The target is a redoxin domain-containing protein from Hymenobacter, possibly a single domain of it.

Target sequence: MKFTFSLFLFAWTICSCSTQRENTYEENLAICTKKLGHYPKGIDSSSIEGAEARYQFKEQIRECMKGSMGPALTVRTYGGDSVNTLPTQGKAMILFFWLVFPDGSAEAEKADLAIFSAMNALCQKHSQSVDFIGFPFNDSSTTRRYLQAHPLIFPQVYDKKITSNKHIALTQDGTACVIFINTQGRVVKIRSGSPTSEKQIIESYSPIIQACIDNKLYSD

The starting binder, a 67-residue minibinder: MKVIKLYNKYGDVGSVALKKDGKLKFLNGIAKLSSLDKKDYKDVTEKDVERVLKKFPSIVEAEIIEV

The predicted pose of the binder on its target:
Amino acid sequence: MKFTFSLFLFAWTICSCSTQRENTYEENLAICTKKLGHYPKGIDSSSIEGAEARYQFKEQIRECMKGSMGPALTVRTYGGDSVNTLPTQGKAMILFFWLVFPDGSAEAEKADLAIFSAMNALCQKHSQSVDFIGFPFNDSSTTRRYLQAHPLIFPQVYDKKITSNKHIALTQDGTACVIFINTQGRVVKIRSGSPTSEKQIIESYSPIIQACIDNKLYSD
Amino acid sequence: MKVIKLYNKYGDVGSVALKKDGKLKFLNGIAKLSSLDKKDYKDVTEKDVERVLKKFPSIVEAEIIEV
């Protein structure tokens, strides 16, 4: 007695497991830039009208970038190590882009020191839940001298090509820029402009940092 | 010389307004003042502050400072 093999070949209709990849920060930046239209041409960039147009365009891009994946960079630091800019191990990420004016006015120096002190205090307070990475825009000799006198307690990026090129469009207003990234690697806020005292900076940034830790939306 | 310090809704923006040839110009970074030929610039006035606040909606506060 020979077996009748019912060859019901289940044609495993192989489900096409299509995985749609997440857009990179840079891809979303291009999408947001195109969606929000044109930086006005033919306007003097140093005029009132040019300055307002820049502020509006950049602010609209920053708002459009909310919910995007943060920058995915592997960067060398002044400490000699490499770091990743996307969060790992359930921590939020704060990317601090900075430029100091050591030959500037006493007011400029006071503001520079206040934001350094505030970022160190926030880094210490949130050390279990948040990583911080600094991106100096100053040249390396200025950066080394300034950090010797005024240490930041978190890694500082050495790679000038990365710091000068990829993020200038969102940070170039002559102020510190901060990208606040939640534990899922998503941008909660991109902030340009800051209060001038340590206390006010801590008060302004603390609720944003808490939203990153809690994976909650943030509104100003 | 007198310049206009600018504040947005988040605070200090680091930029200043200068007066050259009767027009307001915007310099990104107050520290860059040291690289200017100051003889080319005139003092800003309270009328210039009023112009900034009227024509520059992203700026919510402005003040004259001496540099």
């Amino acid at each position: 007695m020979k077996f009748t093999f019912s060859l019901f070949l289940f044609a495993w209709t192989i489900c096409s497991c299509s995985t749609q990849r997440e857009n990179t920060y840079e891809e979303n930046l291009a999408i947001c830039t195109k969606k929000l239209g044109h930086y006005p041409k033919g306007i003097d960039s140093s005029s009132i009208e040019g300055a307002e147009a820049r502020y509006q365009f950049k602010e609209q891009i920053r708002e459009c970038m909310k919910g995007s994946m943060g920058p995915a960079l592997t960067v060398r630091t002044y400490g000699g190590d490499s770091v990743n800019t996307l969060p790992t191990q359930g921590k939020a990420m704060i990317l601090f882009f900075w430029l100091v004016f050591p030959d500037g006015s006493a007011e400029a120096e006071k503001a520079d020191l206040a934001i350094f002190s505030a970022m160190n205090a926030l880094c210490q307070k949130h050390s279990q839940s948040v990583d911080f990475i600094g991106f100096p825009f100053n040249d390396s000799s200025t950066t080394r001298r300034y950090l010797q006198a005024h240490p930041l307690i978190f890694p500082q990026v050495y790679d000038k090509k990365i710091t000068s090129n990829k993020h200038i469009a969102l940070t170039q207003d002559g102020t510190a820029c901060v990208i606040f990234i939640n534990t899922q690697g998503r941008v909660v806020k991109i902030r340009s402009g800051s209060p001038t005292s340590e206390k006010q900076i801590i008060e302004s940034y603390s609720p944003i940092i808490q939203a990153c830790i809690d994976n909650k939306l943030y509104s100003d | 010389m007198k310049v206009i310090k600018l504040y947005n809704k988040y605070g200090d923006v680091g930029s200043v307004a200068l007066k050259k040839d009767g027009k307001l110009k915007f310099l990104n970074g107050i520290a860059k003042l040291s690289s200017l030929d100051k003889k080319d610039y005139k003092d800003v006035t309270e009328k210039d502050v009023e112009r900034v606040l009227k024509k520059f909606p992203s700026i919510v506060e402005a003040e004259i400072i001496e540099v």

The site on the target includes a loop and helix running from Asp44 to Glu63, loops around Phe101 and Asp173, and a stretch from Lys189 to Thr196. All structures and binding effects here are predicted by a model, and none is an experimental finding. Substituted residues always belong to the binder, and the residues they contact belong to the target.

## Positions 5 and 7

Q: Binder Lys5 and Tyr7, on the first strand, both graze target Glu107. What happens with Lys5 to Glu and Tyr7 to Trp?

A: Predicted affinity falls sharply, and the binder cannot be placed reliably. Glu5 may repel target Glu107, though the bulk of Trp7 could also be responsible. The starting design remains the current lead.

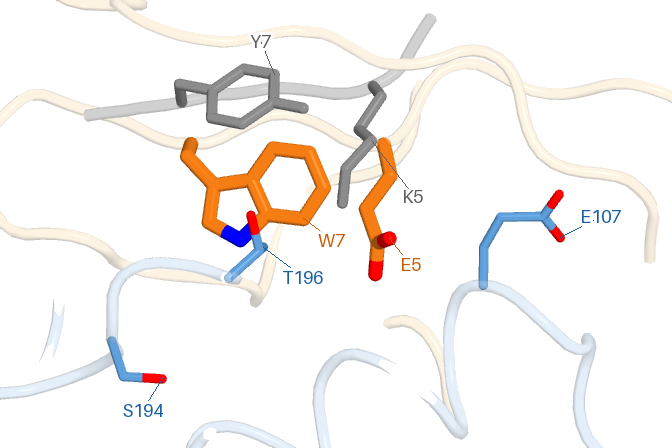
Lys5 to Glu and Tyr7 to Trp near target Glu107 and Thr196, with old side chains gray, new ones orange and target residues blue. Only one of the repeated predictions is pictured each time, with dashes for its possible hydrogen bonds; the text follows the consensus of the predictions, so the two can differ.

## Positions 9 and 11

Q: In a binder loop, Lys9 brushes target Glu59, and Gly11 brushes Ser194 and Pro195. How do Lys9 to Gly and Gly11 to Leu fare?

A: They bring a steep fall in predicted affinity, with no dependable pose. Moving the flexible glycine along the loop may alter its shape.

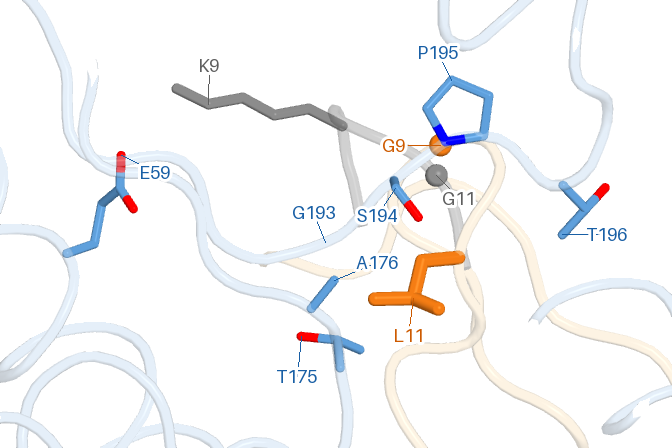
Gly11 to Leu and Lys9 to Gly near target Glu59, Ser194 and Pro195.

## Positions 28 and 31

Q: What about Asn28 to Ser and Ala31 to Ser? Loop residue Asn28 grazes target Arg54, and helical Ala31 rests on Phe101.

A: Predicted affinity rises, making this the current lead. Ser31 keeps the Phe101 contact, and Ser28 lightly meets Asp173. Elsewhere, binder Lys55 gains a salt bridge to target Glu49, which may help more than either serine does directly.

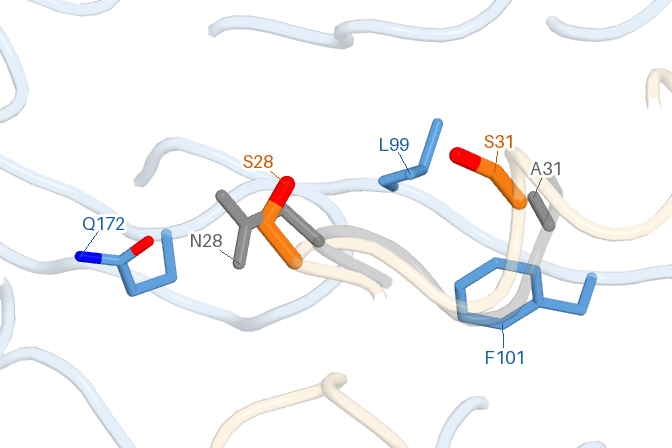
Ala31 to Ser and Asn28 to Ser near target Phe101 and Gln172.

## Positions 12 and 56

Q: Binder Asp12 makes a backbone hydrogen bond with target Ser194 and touches Thr196, while Phe56 covers Ile48, Ala51, Glu52 and Tyr55. What follows from Asp12 to His and Phe56 to Leu?

A: Predicted affinity falls a long way, and the pose is uncertain. Branched leucine may cover the target helix poorly, or histidine may disturb the loop pairing.

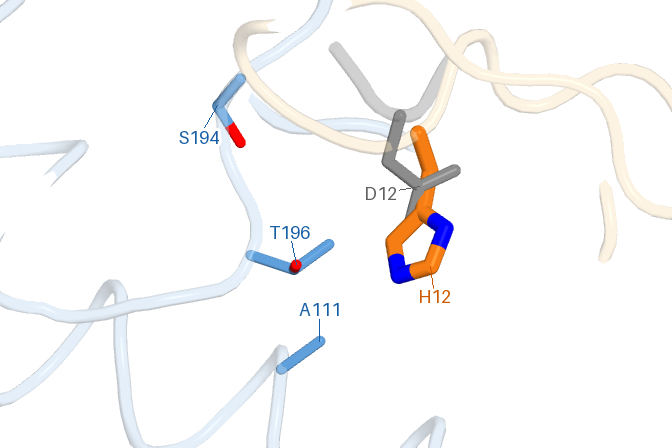
Asp12 to His near target Ser194 and Thr196.

## Positions 11 and 26

Q: Binder Gly11 skims target Ser194 and Pro195. Phe26, on the third strand, pairs its backbone with Ser46 and lies against Ala51 and Tyr55. How does Gly11 to Asn with Phe26 to Asp do?

A: The fall in predicted affinity is large, and no reliable pose emerges. Burying a charge where a nonpolar ring sat is probably costly.

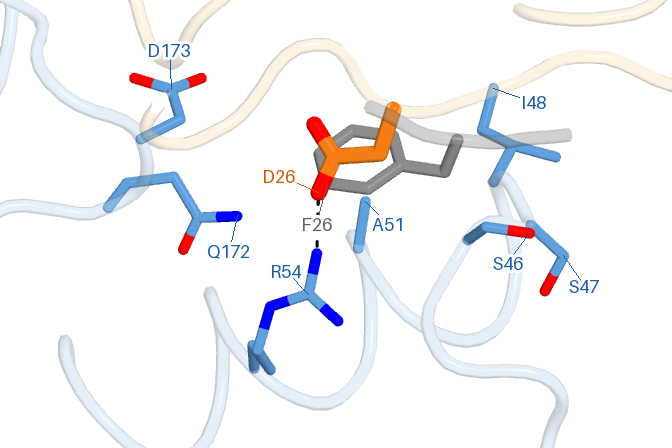
Phe26 to Asp near target Ser46, Ile48 and Ala51.

## Positions 17 and 26

Q: And Ala17 to Gly with Phe26 to Ser? Ala17 grazes target Ile48, near Phe26's contacts with Ser46, Ala51 and Tyr55.

A: Predicted affinity falls heavily, leaving the placement unclear. Both substitutions remove nonpolar surface, and glycine may also loosen the binder's second strand.

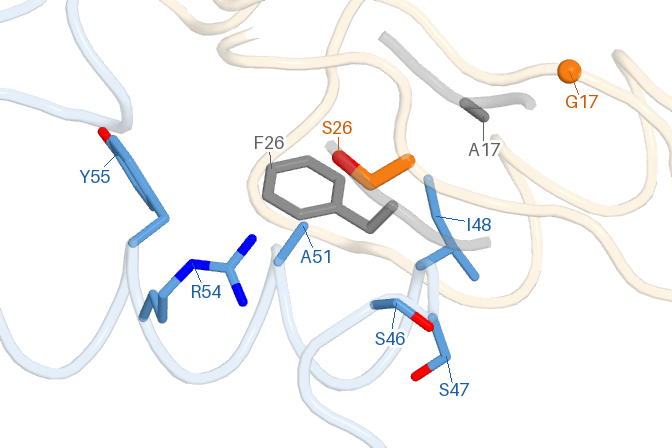
Phe26 to Ser and Ala17 to Gly near target Ile48, Ala51 and Tyr55.

## Positions 8 and 26

Q: Binder Asn8 hydrogen-bonds to the backbone of target Ser192, and Phe26 still meets Ser46, Ala51 and Tyr55. What do Asn8 to Gln and Phe26 to Trp do?

A: Predicted affinity falls sharply, without a trustworthy pose. Each keeps its chemistry but grows, so crowding or a misplaced hydrogen bond could be the cause.

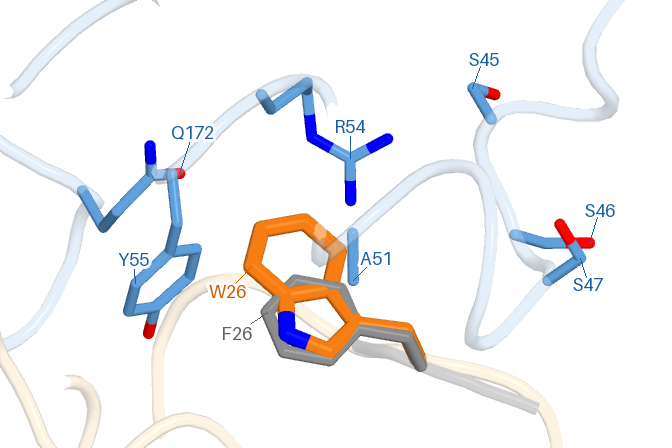
Phe26 to Trp near target Ser46, Ala51 and Tyr55.

## Positions 8 and 13

Q: With binder Asn8 bonded to target Ser192 and Val13 against Tyr55, what comes of Asn8 to His and Val13 to Thr?

A: Predicted affinity falls, so the current lead stays. His8 has no lasting contact, and Thr13 only skims Thr175, Gly193 and Ser194. Binder Tyr10 also loses its hydrogen bond to target Lys189. These losses seem to outweigh new contacts with target Ser46 and Ile48.

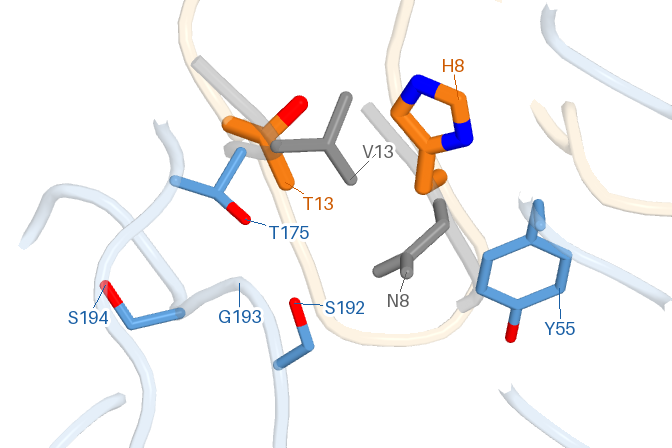
Val13 to Thr and Asn8 to His near target Tyr55 and Ser192.

## Positions 9, 13 and 52

Q: Binder Lys9 brushes target Glu59, Val13 touches Tyr55, and helical Val52 has no regular contact. What of Lys9 to Glu, Val13 to Ile and Val52 to Arg?

A: A large fall in predicted affinity follows, with the pose in doubt. Glu9 may repel Glu59, or Arg52 may upset the binder's own packing.

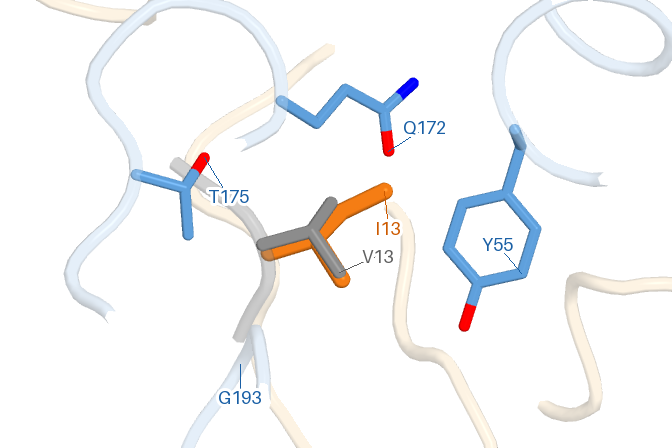
Val13 to Ile near target Tyr55 and Gln172.

## Positions 11 and 14

Q: Binder Gly11 grazes target Ser194 and Pro195, and Gly14, on the second strand, grazes Asp173 and Thr175. How do Gly11 to Lys and Gly14 to Phe turn out?

A: Predicted affinity rises, and this becomes the current lead. Phe14 settles against target Tyr55, plausibly filling space that glycine left empty, while Lys11 stays peripheral. The pose shifts, and binder Asp12 trades its backbone bond to target Ser194 for a salt bridge with Arg191. Binder Asn8 and Lys25 lose their bonds to target Ser192 and Asp44.

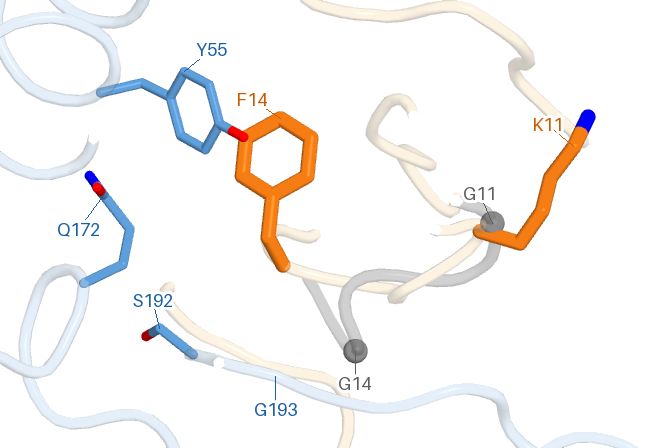
Gly14 to Phe and Gly11 to Lys near target Tyr55, Gln172 and Gly193.

## Positions 14 and 30

Q: Binder Phe14 lies on target Tyr55, and helical Ile30 on Glu107. What results from Phe14 to Leu and Ile30 to Ser?

A: Predicted affinity falls steeply, and no pose is convincing. Shrinking both nonpolar side chains probably leaves gaps, though their shares cannot be separated.

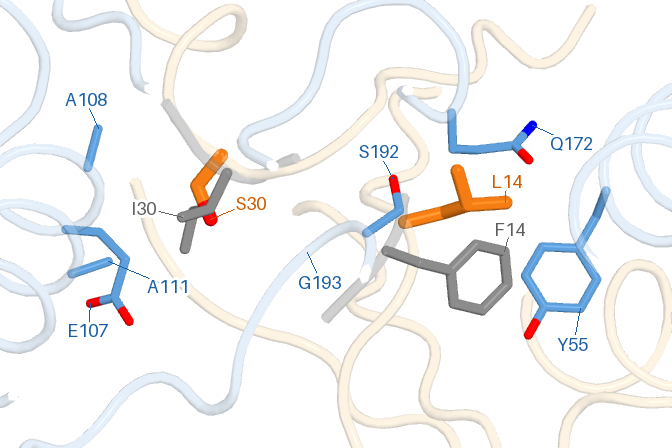
Ile30 to Ser and Phe14 to Leu near target Tyr55 and Glu107.

## Positions 12 and 55

Q: Binder Asp12 forms a salt bridge with target Arg191 and touches Gly193 and Ser194. Binder Lys55 forms one with Glu49 and touches Ile48. What about Asp12 to Phe and Lys55 to Glu?

A: Predicted affinity falls far, with no reliable placement. Neither new residue can make the old salt bridge, and Glu55 would face a like charge, which probably contributes.

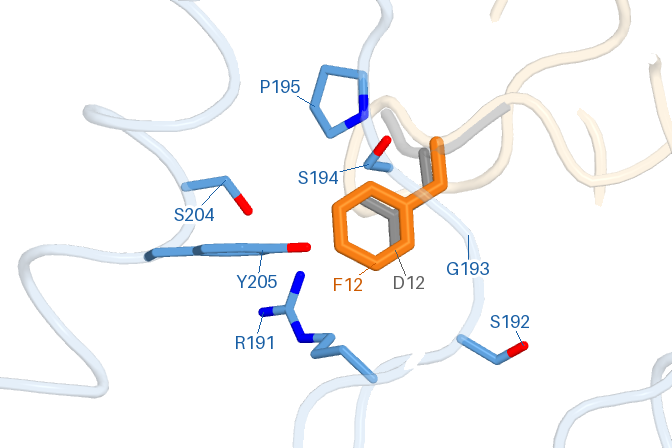
Asp12 to Phe near target Arg191, Gly193 and Ser194.

## Positions 11 and 58

Q: How do Lys11 to Val and Ser58 to Val fare? Lys11 skims target Ser194 and Pro195, while loop residue Ser58 hydrogen-bonds to Glu52 and Gln56 and touches Tyr55.

A: There is a sharp fall in predicted affinity, and the pose is unresolved. Valine lacks serine's hydrogen-bonding hydroxyl, and its branching may suit neither loop.

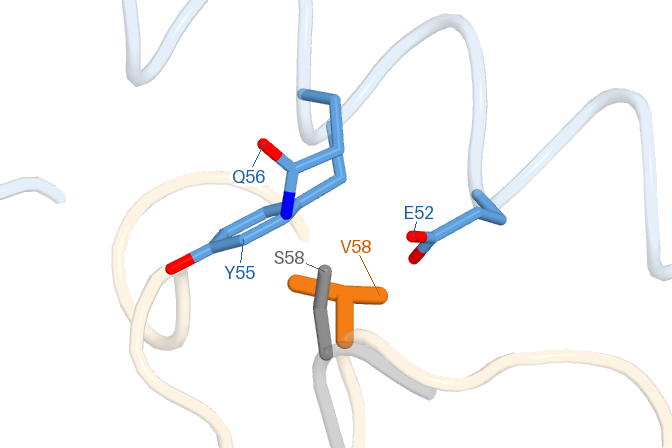
Ser58 to Val near target Glu52, Tyr55 and Gln56.

## Positions 8 and 14

Q: Binder Asn8 now hydrogen-bonds to target Tyr55, which Phe14 also touches. What happens with Asn8 to Leu and Phe14 to Glu?

A: Predicted affinity falls greatly, and the binder adopts a different pose. Leu8 has no steady partner, and Glu14 hydrogen-bonds to target Ser105. Losing both links to Tyr55 plausibly unseats the binder.

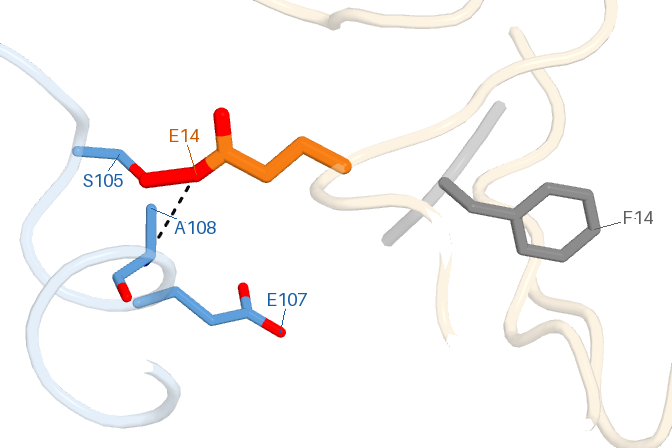
Phe14 to Glu near target Ser105 and Glu107.

## Positions 5 and 29

Q: Binder Lys5 grazes target Glu107 and Thr196, and Gly29 grazes Thr175. What do Lys5 to Arg and Gly29 to Asn bring?

A: A rise in predicted affinity makes this the current lead. Arg5 forms a salt bridge with Glu107 and rests on Thr196, while Asn29 only brushes Asp173 and Gly174. Binder Val67 gains contact with target Ser105, though contacts with target Ile48, Phe101 and Asp112 are lost elsewhere. Arginine's reach is the likelier benefit, but it is not tested alone.

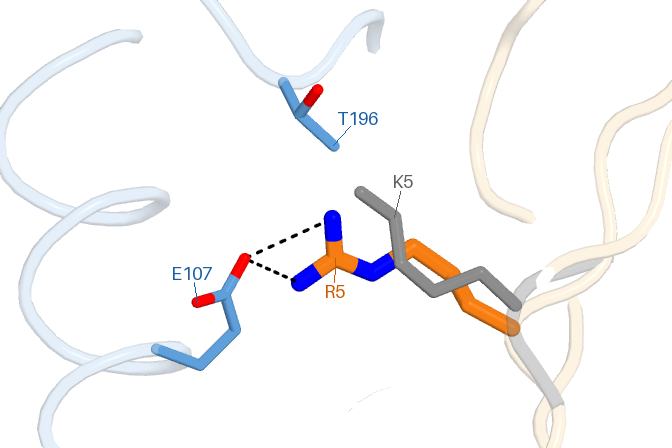
Lys5 to Arg near target Glu107 and Thr196.

## Positions 11, 14 and 56

Q: Binder Lys11 skims target Ser194 and Pro195, Phe14 touches Tyr55 and Gln172, and Phe56 covers Ile48, Ala51 and Glu52. What follows from Lys11 to Glu, Phe14 to Met and Phe56 to Met?

A: Predicted affinity rises, and all are carried into the current lead. Both methionines keep the old contacts and Met56 adds Tyr55, perhaps because flexible chains mold to the helix. Glu11 stays peripheral. Binder Tyr10 gains hydrogen bonds to target Glu63 and Arg191, and binder Ser15 to target Asp173, while those from binder Asn8 to target Tyr55 and binder Ser58 to target Gln56 disappear.

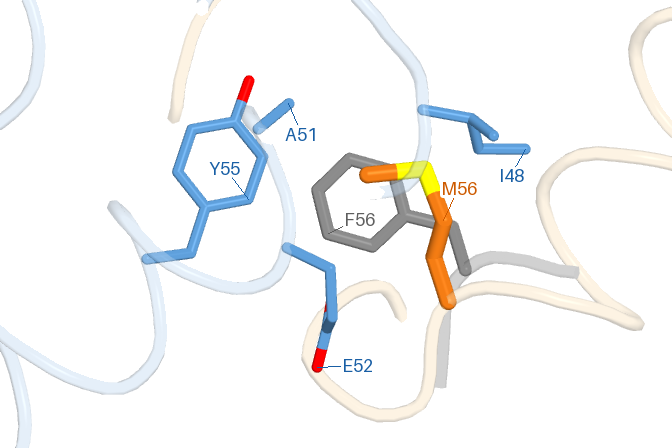
Phe56 to Met near target Ile48, Ala51, Glu52 and Tyr55.

## Positions 13 and 26

Q: Binder Val13 pairs its backbone with target Ser194. Phe26 does so with Ser46 and lies along Ser46, Ser47, Ile48 and Ala51. How do Val13 to Pro and Phe26 to Leu do?

A: Predicted affinity falls sharply, and the pose shifts. Pro13, lacking a backbone NH, loses the Ser194 bond and touches Thr196. Leu26 keeps its backbone bond but packs only against Ala51, and binder Tyr10 loses its bonds to target Glu63 and Arg191. New contacts elsewhere apparently cannot compensate.

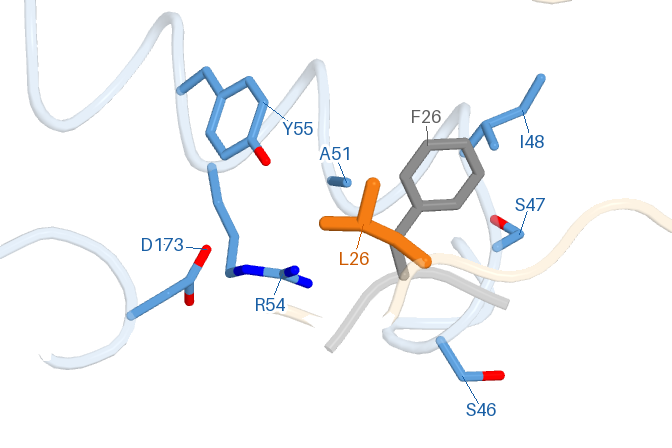
Phe26 to Leu near target Ser46, Ile48 and Ala51.

## What the target wants

The best design carries Arg5, Glu11, Met14, Ser28, Asn29, Ser31 and Met56. Its predicted affinity is far above the start's, and its interface is modelled with confidence.

Final sequence: MKVIRLYNKYEDVMSVALKKDGKLKFLSNISKLSSLDKKDYKDVTEKDVERVLKKMPSIVEAEIIEV

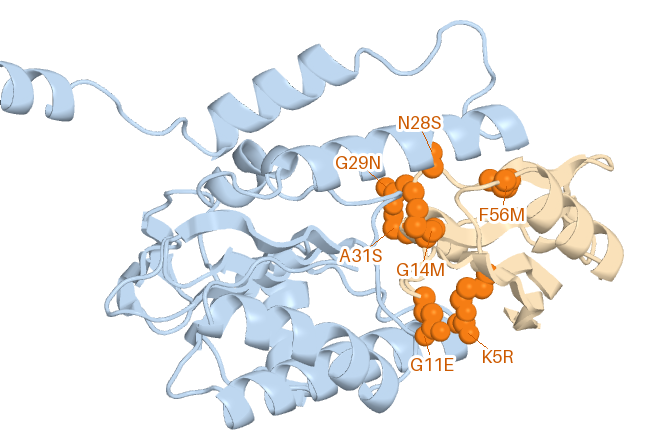
The final complex, with the target pale blue, the binder pale orange and side chains that differ from the start as orange spheres.

The predictions favor nonpolar cover for the target surface from Ile48 to Tyr55, with phenylalanine at binder position 26 and methionine or phenylalanine at 14 and 56. Binder Ile30 and Ser31 add packing against target Phe101.

Around these, they favor matched polar partners: binder Arg5 with target Glu107, Asp12 with Arg191, Ser15 with Asp173 and Ser58 with Glu52. Binder Tyr10 bonds to target Glu59, Glu63, Lys189 and Asp220, and the backbones of binder Val13 and Phe26 pair with target Ser194 and Ser46. Position 11 accepts either charge.

They disfavor replacing Phe26, acidic residues at 5, 9, 14 or 55, proline at 13, and losing Asp12 or the Ser58 hydroxyl. Because every design combines substitutions, these preferences remain inferences.